Mutating a nanobody against a bacterial MarR family transcriptional regulator

The target is a MarR family transcriptional regulator: MKNAKQSRCVIGIKGQTPDPDYPVDIWFDSLKSVANVLSKENQELLKVIAEQQPQSVTELAALTGRAVSNVSRTLKTLGKYSLVEMQSTKTMLRPTVIHQEFLVVVNNDK

The starting nanobody, numbered sequentially along its chain: EVQLVESGGRLVRTGGSLRLSCAASGRLSDFQNVGWFRQAPGKEREVVAAILDGESDIWHADFVKGRFTISRDNAKNTVYLQMNSLKPEDTAVYYCAANLRNSGRVFYDYWGQGTQVTVSS

A model of the two together, with the target as the first chain:
């Protein structure tokens, strides 16, 4: 097993009051969008990236048995939320995982 | 249900060639990706080569590039791995793996039992 680079990612919902005890790293529009982005399938993909350290999108597709276009589209979504970083190495883009542990803070005071 | 059966593994000398076959019980055109993996004793399983997006892209790992070639024959429902210029470090059990189109899975669904390749000096 390859190790994963981790820090806990604190997720907040836009429009809610921040909790000073839990500074938010990433803001999502809704809890529904959190569930869509951190779906089971996407969490499994993050795990493969962390453990297997693929050197390209095509290698990740080969490792997971998914269409290259589907993997690429998922990586763009995860990158939008800073969950994956694409690192350039000459002519290749390599995905890396930023976070694998998440804390979702929901504040329904109002 | 899909079954994959590998064959062709045997003992060969360094510098030799070998062709592995993977027979599928279903139609190969129903698979999104098919690939070859290998696992040497005491090592993690690693991807060797794949045919991706149906037949759109072919990928080979850097450690076999120029020596191994993955191919498929849809009429025979068979995937091949042509292995040339074999080295002792190529010694491993070789596995064929596949997933169906639109399976929704992140990992390969179907695996063969493996075929042993041994490269001697």
């Amino acid at each position: 097993m390859k190790n994963a680079k981790q820090s806990r990612c604190v997720i907040g919902i836009k429009g809610q009051t921040p909790d000073p005890d839990y500074p938010v790293d990433i803001w999502f529009d809704s809890l529904k969008s959190v569930a869509n982005v951190l779906s089971k399938e996407n969490q499994e993909l993050l795990k493969v990236i962390a453990e297997q350290q693929p050197q390209s999108v095509t290698e990740l597709a080969a490792l997971t048995g998914r269409a290259v276009s589907n993997v690429s589209r998922t990586l763009k979504t995860l990158g939008k939320y800073s969950l994956v970083e694409m690192q350039s190495t000459k002519t290749m883009l390599r995905p890396t995982v930023i976070h694998q542990e998440f804390l979702v803070v929901v504040n329904n005071d109002k | 249900e899909v079954q994959l059966v590998e064959s062709g593994g045997r003992l060969v000398r360094t510098g030799g060639s070998l062709r592995l076959s993977c027979a599928a019980s279903g139609r190969l055109s129903d698979f999104q990706n098919v690939g070859w993996f290998r696992q040497a004793p005491g090592k993690e399983r690693e991807v060797v080569a794949a045919i991706l997006d149906g037949e759109s892209d072919i990928w080979h790992a850097d450690f076999v590039k120029g020596r191994f070639t993955i191919s498929r024959d849809n009429a025979k429902n068979t995937v091949y791995l042509q292995m040339n210029s074999l080295k002792p470090e190529d010694t491993a059990v070789y596995y064929c793996a596949a997933n169906l189109r639109n399976s929704g899975r992140v990992f390969y669904d179907y695996w063969g039992q493996g075929t042993q390749v041994t490269v001697s000096s």

Every structure and every effect on binding described here comes from computation, not from experiment.

What happens with methionine in place of Asp53 in the nanobody's CDR2, together with lysine in place of both Asn99 and Phe107 in CDR3? Computed binding stays about level, so the starting design remains the template, the best design so far. Position 53 loses its contacts with target Ala67 and Val68, and the lysines give up hydrogen bonds to the backbone of target Gly65 and Thr64. The separate effects cannot be told apart here.

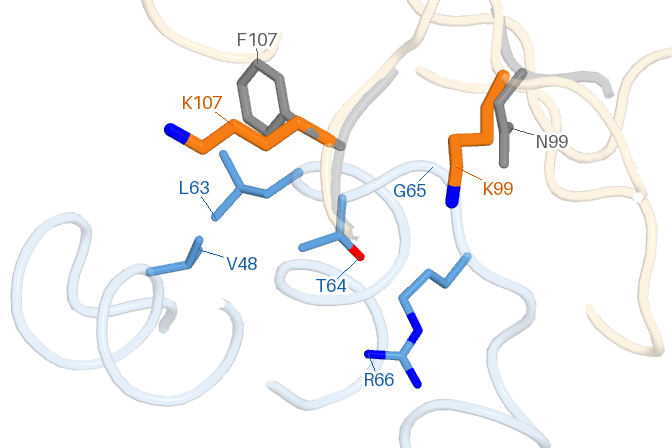
Lysines in place of Asn99 and Phe107 near target Thr64, Gly65 and Arg66, with old side chains gray, new ones orange and target residues blue. Only one of the repeated predictions is pictured each time, with dashes for its possible hydrogen bonds; the text counts only contacts that most of the models share.

How does asparagine in place of Trp59 in CDR2 fare? The mutant is predicted to bind more weakly. Tryptophan lies against Thr58, Glu59 and Ala62 on a target helix. The mutant cannot be placed reliably, but a small polar side chain probably covers that surface poorly.

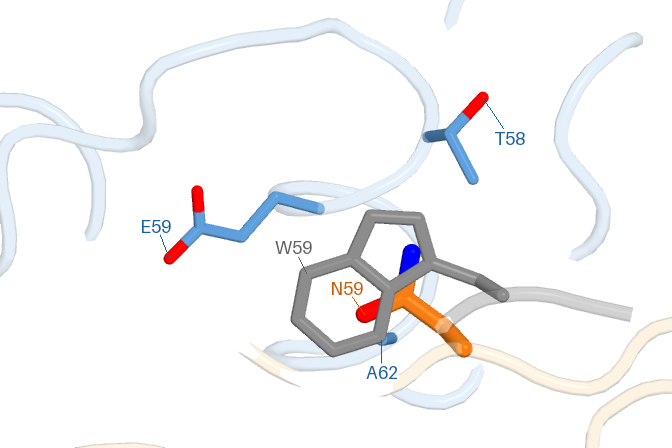
Asparagine in place of Trp59, with target Thr58, Glu59 and Ala62.

What does aspartate in place of Asn33 in CDR1 do? Computed binding goes down. Asn33 hydrogen-bonds to the backbone of target Ala61 and Arg66 and rests on Gly65. The mutant's arrangement is uncertain, though a negative charge may be unwelcome so near backbone carbonyl oxygens.

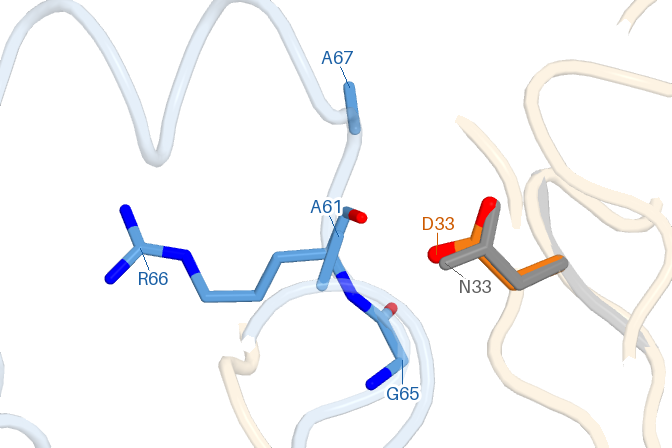
Aspartate in place of Asn33, laid onto the template's pose beside target Ala61, Gly65 and Arg66.

And histidine in place of Leu52 in CDR2? Weaker binding is predicted. Leucine sits against target Ala61, Ala62 and Val68, all nonpolar. No dependable pose emerges for the mutant, and a flat, polar ring plausibly suits this patch less well.

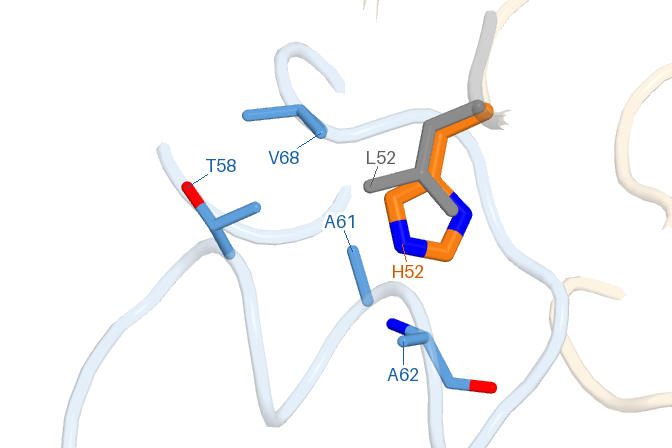
Histidine in place of Leu52, laid onto the template's pose beside target Ala61, Ala62 and Val68.

What follows from glutamine in place of Arg105 in CDR3? Computed binding hardly moves, and the template is unchanged. Arginine only grazes target Thr64 and Arg66, and glutamine only grazes Arg66, so little contact is gained or lost.

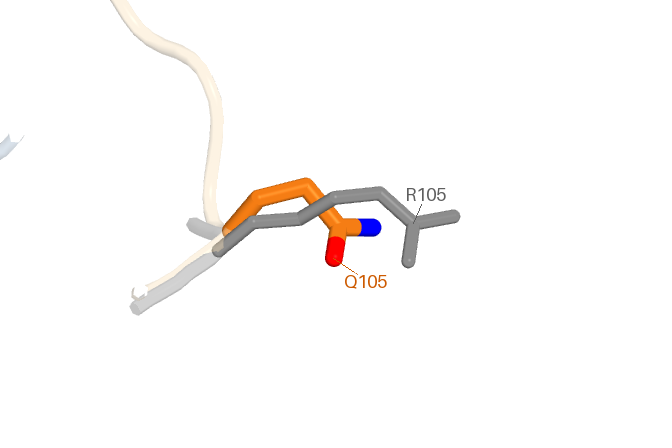
Glutamine in place of Arg105, with no target residue near enough to draw.

How does the design respond to tryptophan in place of Ala50 in CDR2? Its computed binding falls. The alanine's methyl group meets target Ala62. The mutant has no trustworthy pose, which may mean there is too little room for a bulky ring.

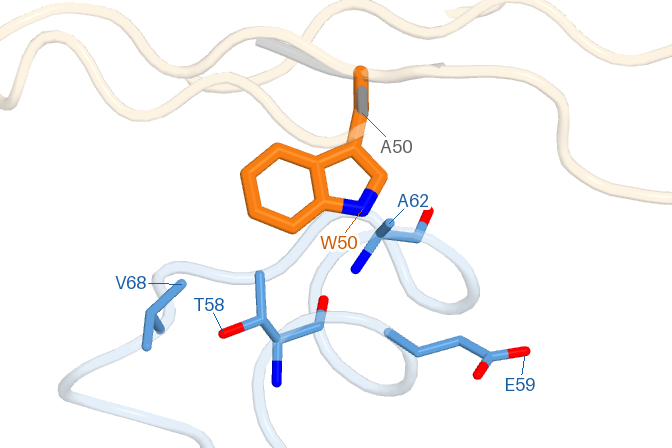
Tryptophan in place of Ala50, laid onto the template's pose near target Thr58, Glu59 and Ala62.

What about tryptophan in place of Phe107 in CDR3? Predicted binding is much the same, and phenylalanine stays. A backbone-to-backbone hydrogen bond with target Thr64 gives way to packing against target Val48, apparently an even trade.

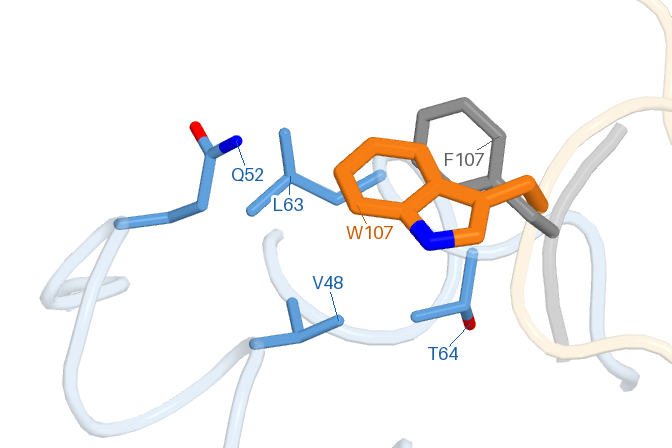
Tryptophan in place of Phe107, with target Val48, Gln52, Leu63 and Thr64.

What is the effect of threonine in place of Ala50? This mutant is predicted to bind more weakly, and its position on the target is unresolved. Since threonine and tryptophan both do worse than alanine, the space against target Ala62 seems too tight for even a modest branched side chain.

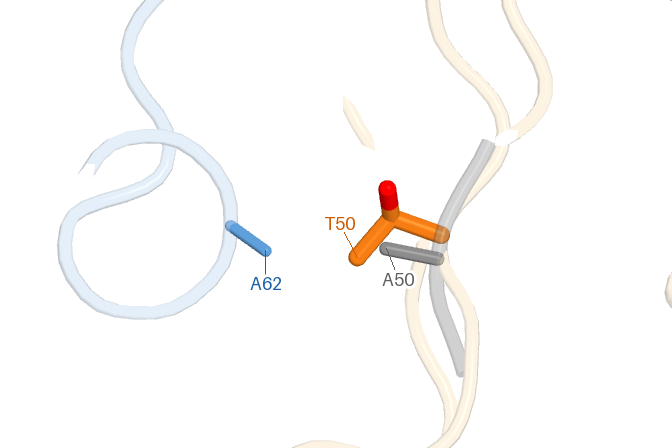
Threonine in place of Ala50, with target Ala62.

Where does leucine in place of Trp59 lead? Computed binding goes down, with no reliable structure to inspect. Leucine is hydrophobic yet falls short as asparagine does, suggesting that the target helix at Thr58, Glu59 and Ala62 favors the breadth of the tryptophan ring.

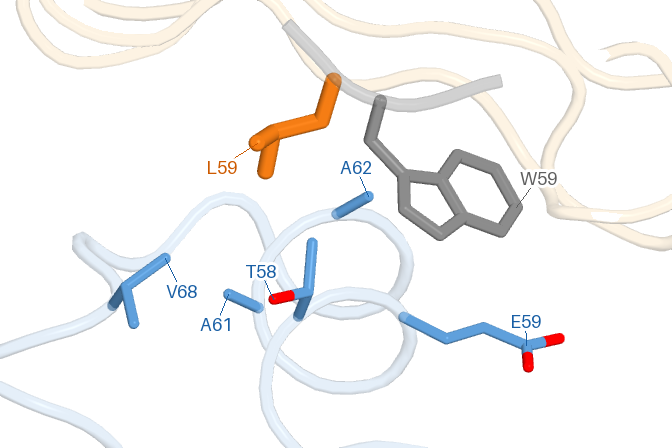
Leucine in place of Trp59, with target Thr58, Glu59 and Ala62.

What does lysine in place of Asn99 do on its own? Computed binding goes up, and this mutant becomes the template. Asparagine hydrogen-bonds to the backbone of target Gly65, whereas the longer lysine lies along both Gly65 and Arg66. Nanobody Phe107 also loses its hydrogen bond to target Thr64, so the contacts explain the gain only partly. The other two mutations in the first mutant apparently cancel this benefit.

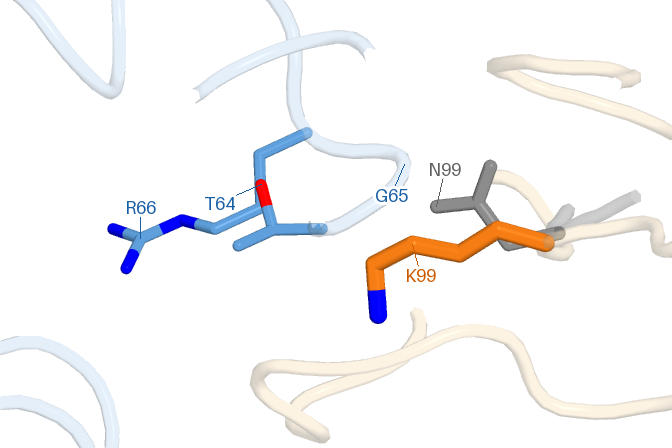
Lysine in place of Asn99, with target Thr64, Gly65 and Arg66.

On this template, how does tyrosine in place of Leu52 fare? The prediction is weaker binding, and the mutant cannot be positioned with confidence. As with histidine, a rigid ring bearing a polar group probably fits target Ala61, Ala62 and Val68 less well than leucine.

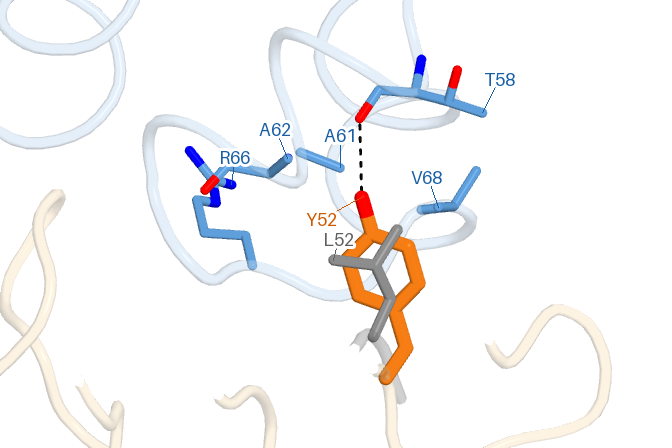
Tyrosine in place of Leu52, with target Ala61, Ala62 and Val68.

And tyrosine in place of Phe107? Computed binding holds about steady, so the mutation is not kept. Phenylalanine here touches target Leu63 and Thr64, while tyrosine touches Val48. Position 107 seems able to switch partners at little cost.

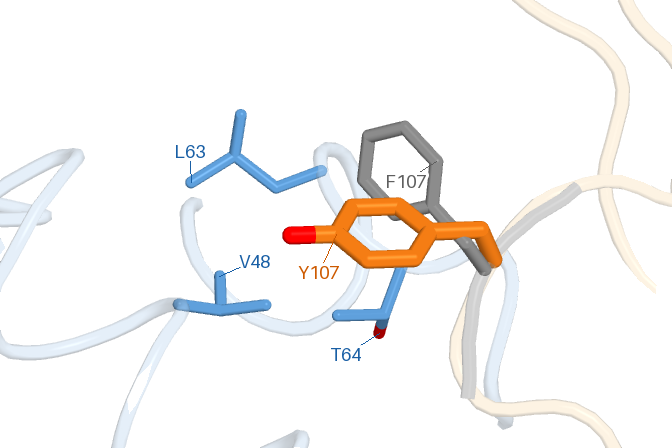
Tyrosine in place of Phe107, with target Val48, Leu63 and Thr64.

What comes of combining tyrosine in place of Leu52, serine in place of Arg105 and phenylalanine in place of Tyr108? Computed binding drops sharply, and no credible pose is found. In the template, Arg105 has no lasting contact, while Tyr108 in CDR3 lies across target Ala62 to Gly65 and hydrogen-bonds to the Ala62 backbone. Tyr52 is already unfavorable alone. Removing the Tyr108 hydroxyl may add to the loss, but that change is not isolated.

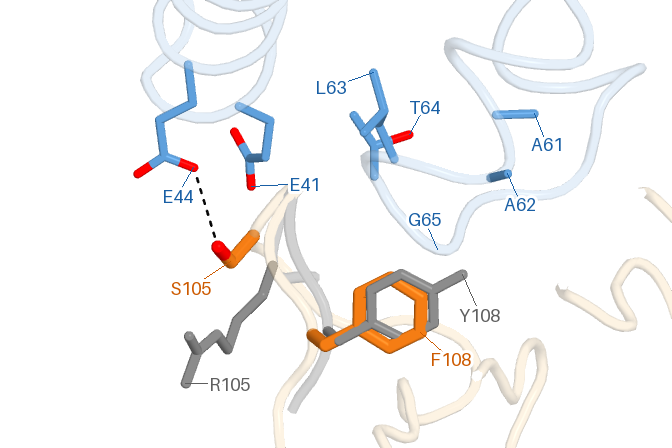
Phenylalanine in place of Tyr108 and serine in place of Arg105, with target Glu41, Glu44 and Ala61 to Gly65.

What happens with histidine in place of Tyr108? The mutant is predicted to bind about as tightly as the template, which keeps tyrosine. Histidine retains contact with target Thr64 and Gly65 but loses Ala62 and Leu63, hydrogen bond included. That bond therefore appears dispensable, at least with histidine here.

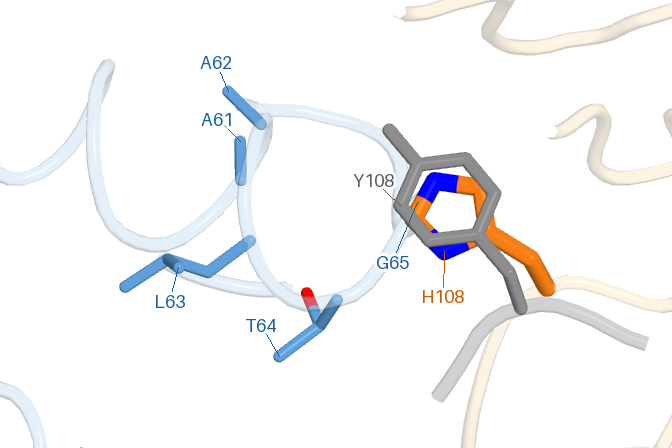
Histidine in place of Tyr108, with target Ala61 to Gly65.

How does serine in place of Arg105 do by itself? It is predicted to bind more tightly, and Ser105 joins Lys99 in the template. Arginine makes no stable contact, serine merely brushes target Glu41, Thr64 and Arg66, and nanobody Val106 loses its contact with Glu41. These contacts do not explain the gain. Since glutamine makes no difference on the earlier template, small size may matter more than removing the charge.

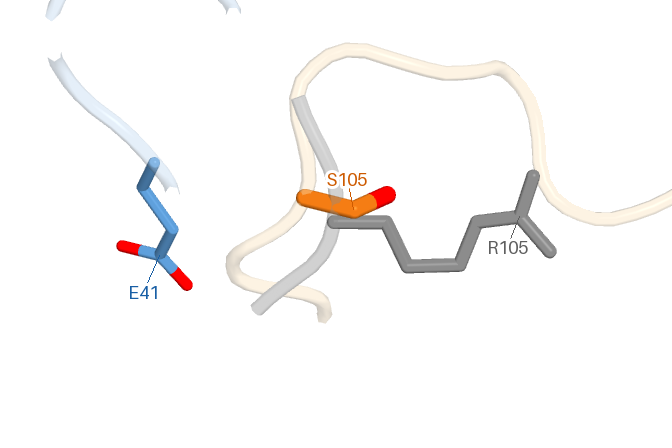
Serine in place of Arg105, with target Glu41.

What results from alanine in place of Asn33, aspartate in place of Asn102 and lysine in place of Phe107? Computed binding goes up, and all three enter the template. Asn102 in CDR3 has no steady partner, but aspartate lies against target Arg66, forms a salt bridge with it, and hydrogen-bonds to target Asn70 and the Ala67 backbone. Ala33 still rests on target Gly65 without the asparagine's hydrogen bonds, and position 107 remains marginal.

Elsewhere, nanobody Lys99 gains a hydrogen bond to the target Thr64 backbone, and nanobody Leu52 trades target Val68 for Gly65. The nanobody's Gln32 lets go of target Ala67, and its Asp53 loses the hydrogen bond to target Val68. The new charge pair is a plausible contributor, but this mutant alone cannot assign the credit.

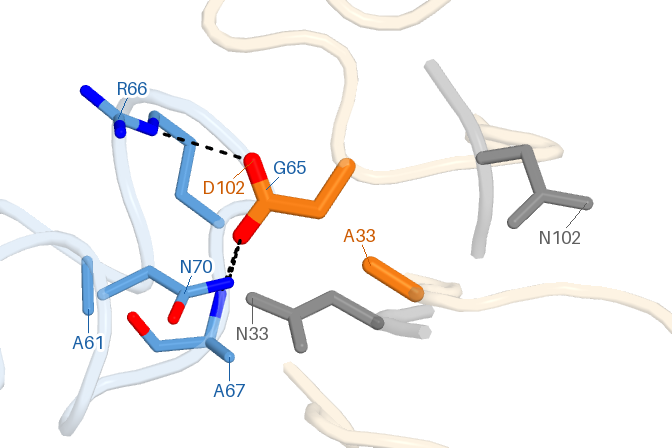
Alanine in place of Asn33 and aspartate in place of Asn102, with target Gly65, Arg66, Ala67 and Asn70.

What does arginine in place of Lys99 bring? The mutant is predicted to bind more weakly, so lysine stays. Arginine keeps the lysine's contacts and adds a salt bridge to target Glu41 and a hydrogen bond to the Gly65 backbone, while nanobody Tyr108 gains contact with target Ala62 and Leu63. However, its positive charge comes close to target Arg66, and nanobody Asp102 loses its hold on Arg66 and Ala67. That disruption likely outweighs the additions.

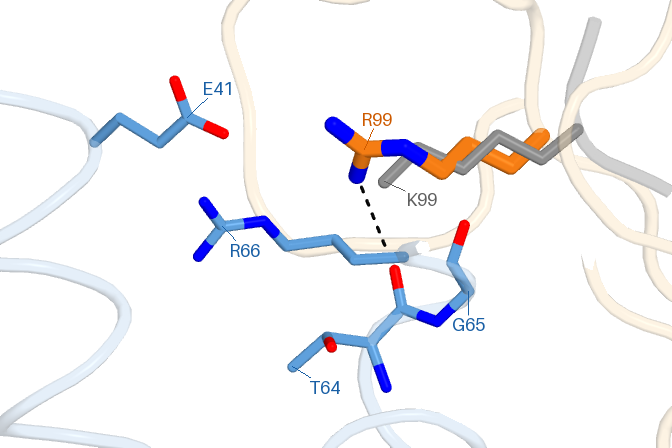
Arginine in place of Lys99, with target Glu41, Thr64, Gly65 and Arg66.

How does serine in place of Asp102 fare? Computed binding goes down, and aspartate is retained. Short and uncharged, serine keeps none of the contacts with target Arg66, Ala67 and Asn70. This single mutation supports the inference that Asp102 contributes in its own right.

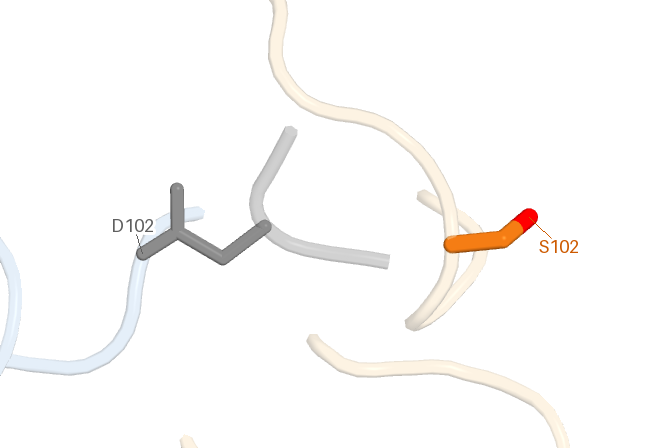
Serine in place of Asp102, with the template laid onto the new pose and no target residue near enough to draw.

The best design overall carries Ala33, Lys99, Asp102, Ser105 and Lys107. It is predicted to bind far more tightly than the starting nanobody, and its interface is modelled with confidence.

Its sequence is: EVQLVESGGRLVRTGGSLRLSCAASGRLSDFQAVGWFRQAPGKEREVVAAILDGESDIWHADFVKGRFTISRDNAKNTVYLQMNSLKPEDTAVYYCAAKLRDSGSVKYDYWGQGTQVTVSS

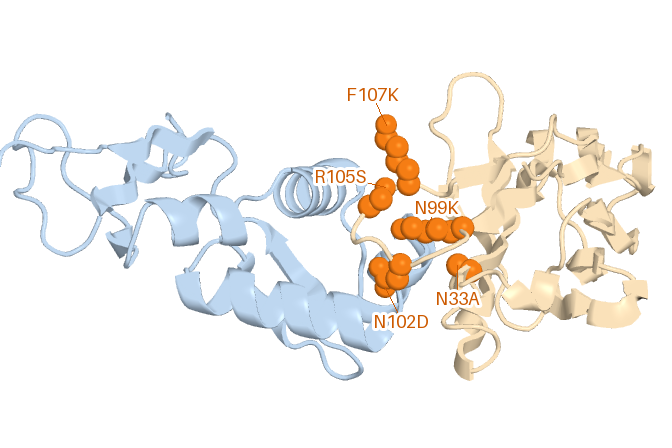
The whole final complex, with the target pale blue, the nanobody pale orange and side chains that differ from the start as orange spheres.

What, then, does this target want from a binder? The predictions favor nonpolar cover for the target helix from Thr58 to Thr64: a broad tryptophan at nanobody position 59, a small alanine at 50 and an aliphatic leucine at 52. Nanobody Val47 and Val106, neither of them varied, extend the packing, with Val106 reaching target Glu44, Leu45 and Val48.

Around the target loop from Gly65 to Ala67, they favor lysine at nanobody position 99 and aspartate at 102, where it can pair with target Arg66. Serine is preferred at 105, and either tyrosine or histidine serves at 108. Position 107 is permissive, and the separate worth of Ala33 and Lys107 is unknown.

The predictions argue against enlarging position 50, putting histidine or tyrosine at 52, shrinking 59, and placing aspartate at 33 or arginine at 99. Extra contacts do not appear worth having if they break the salt bridge to target Arg66.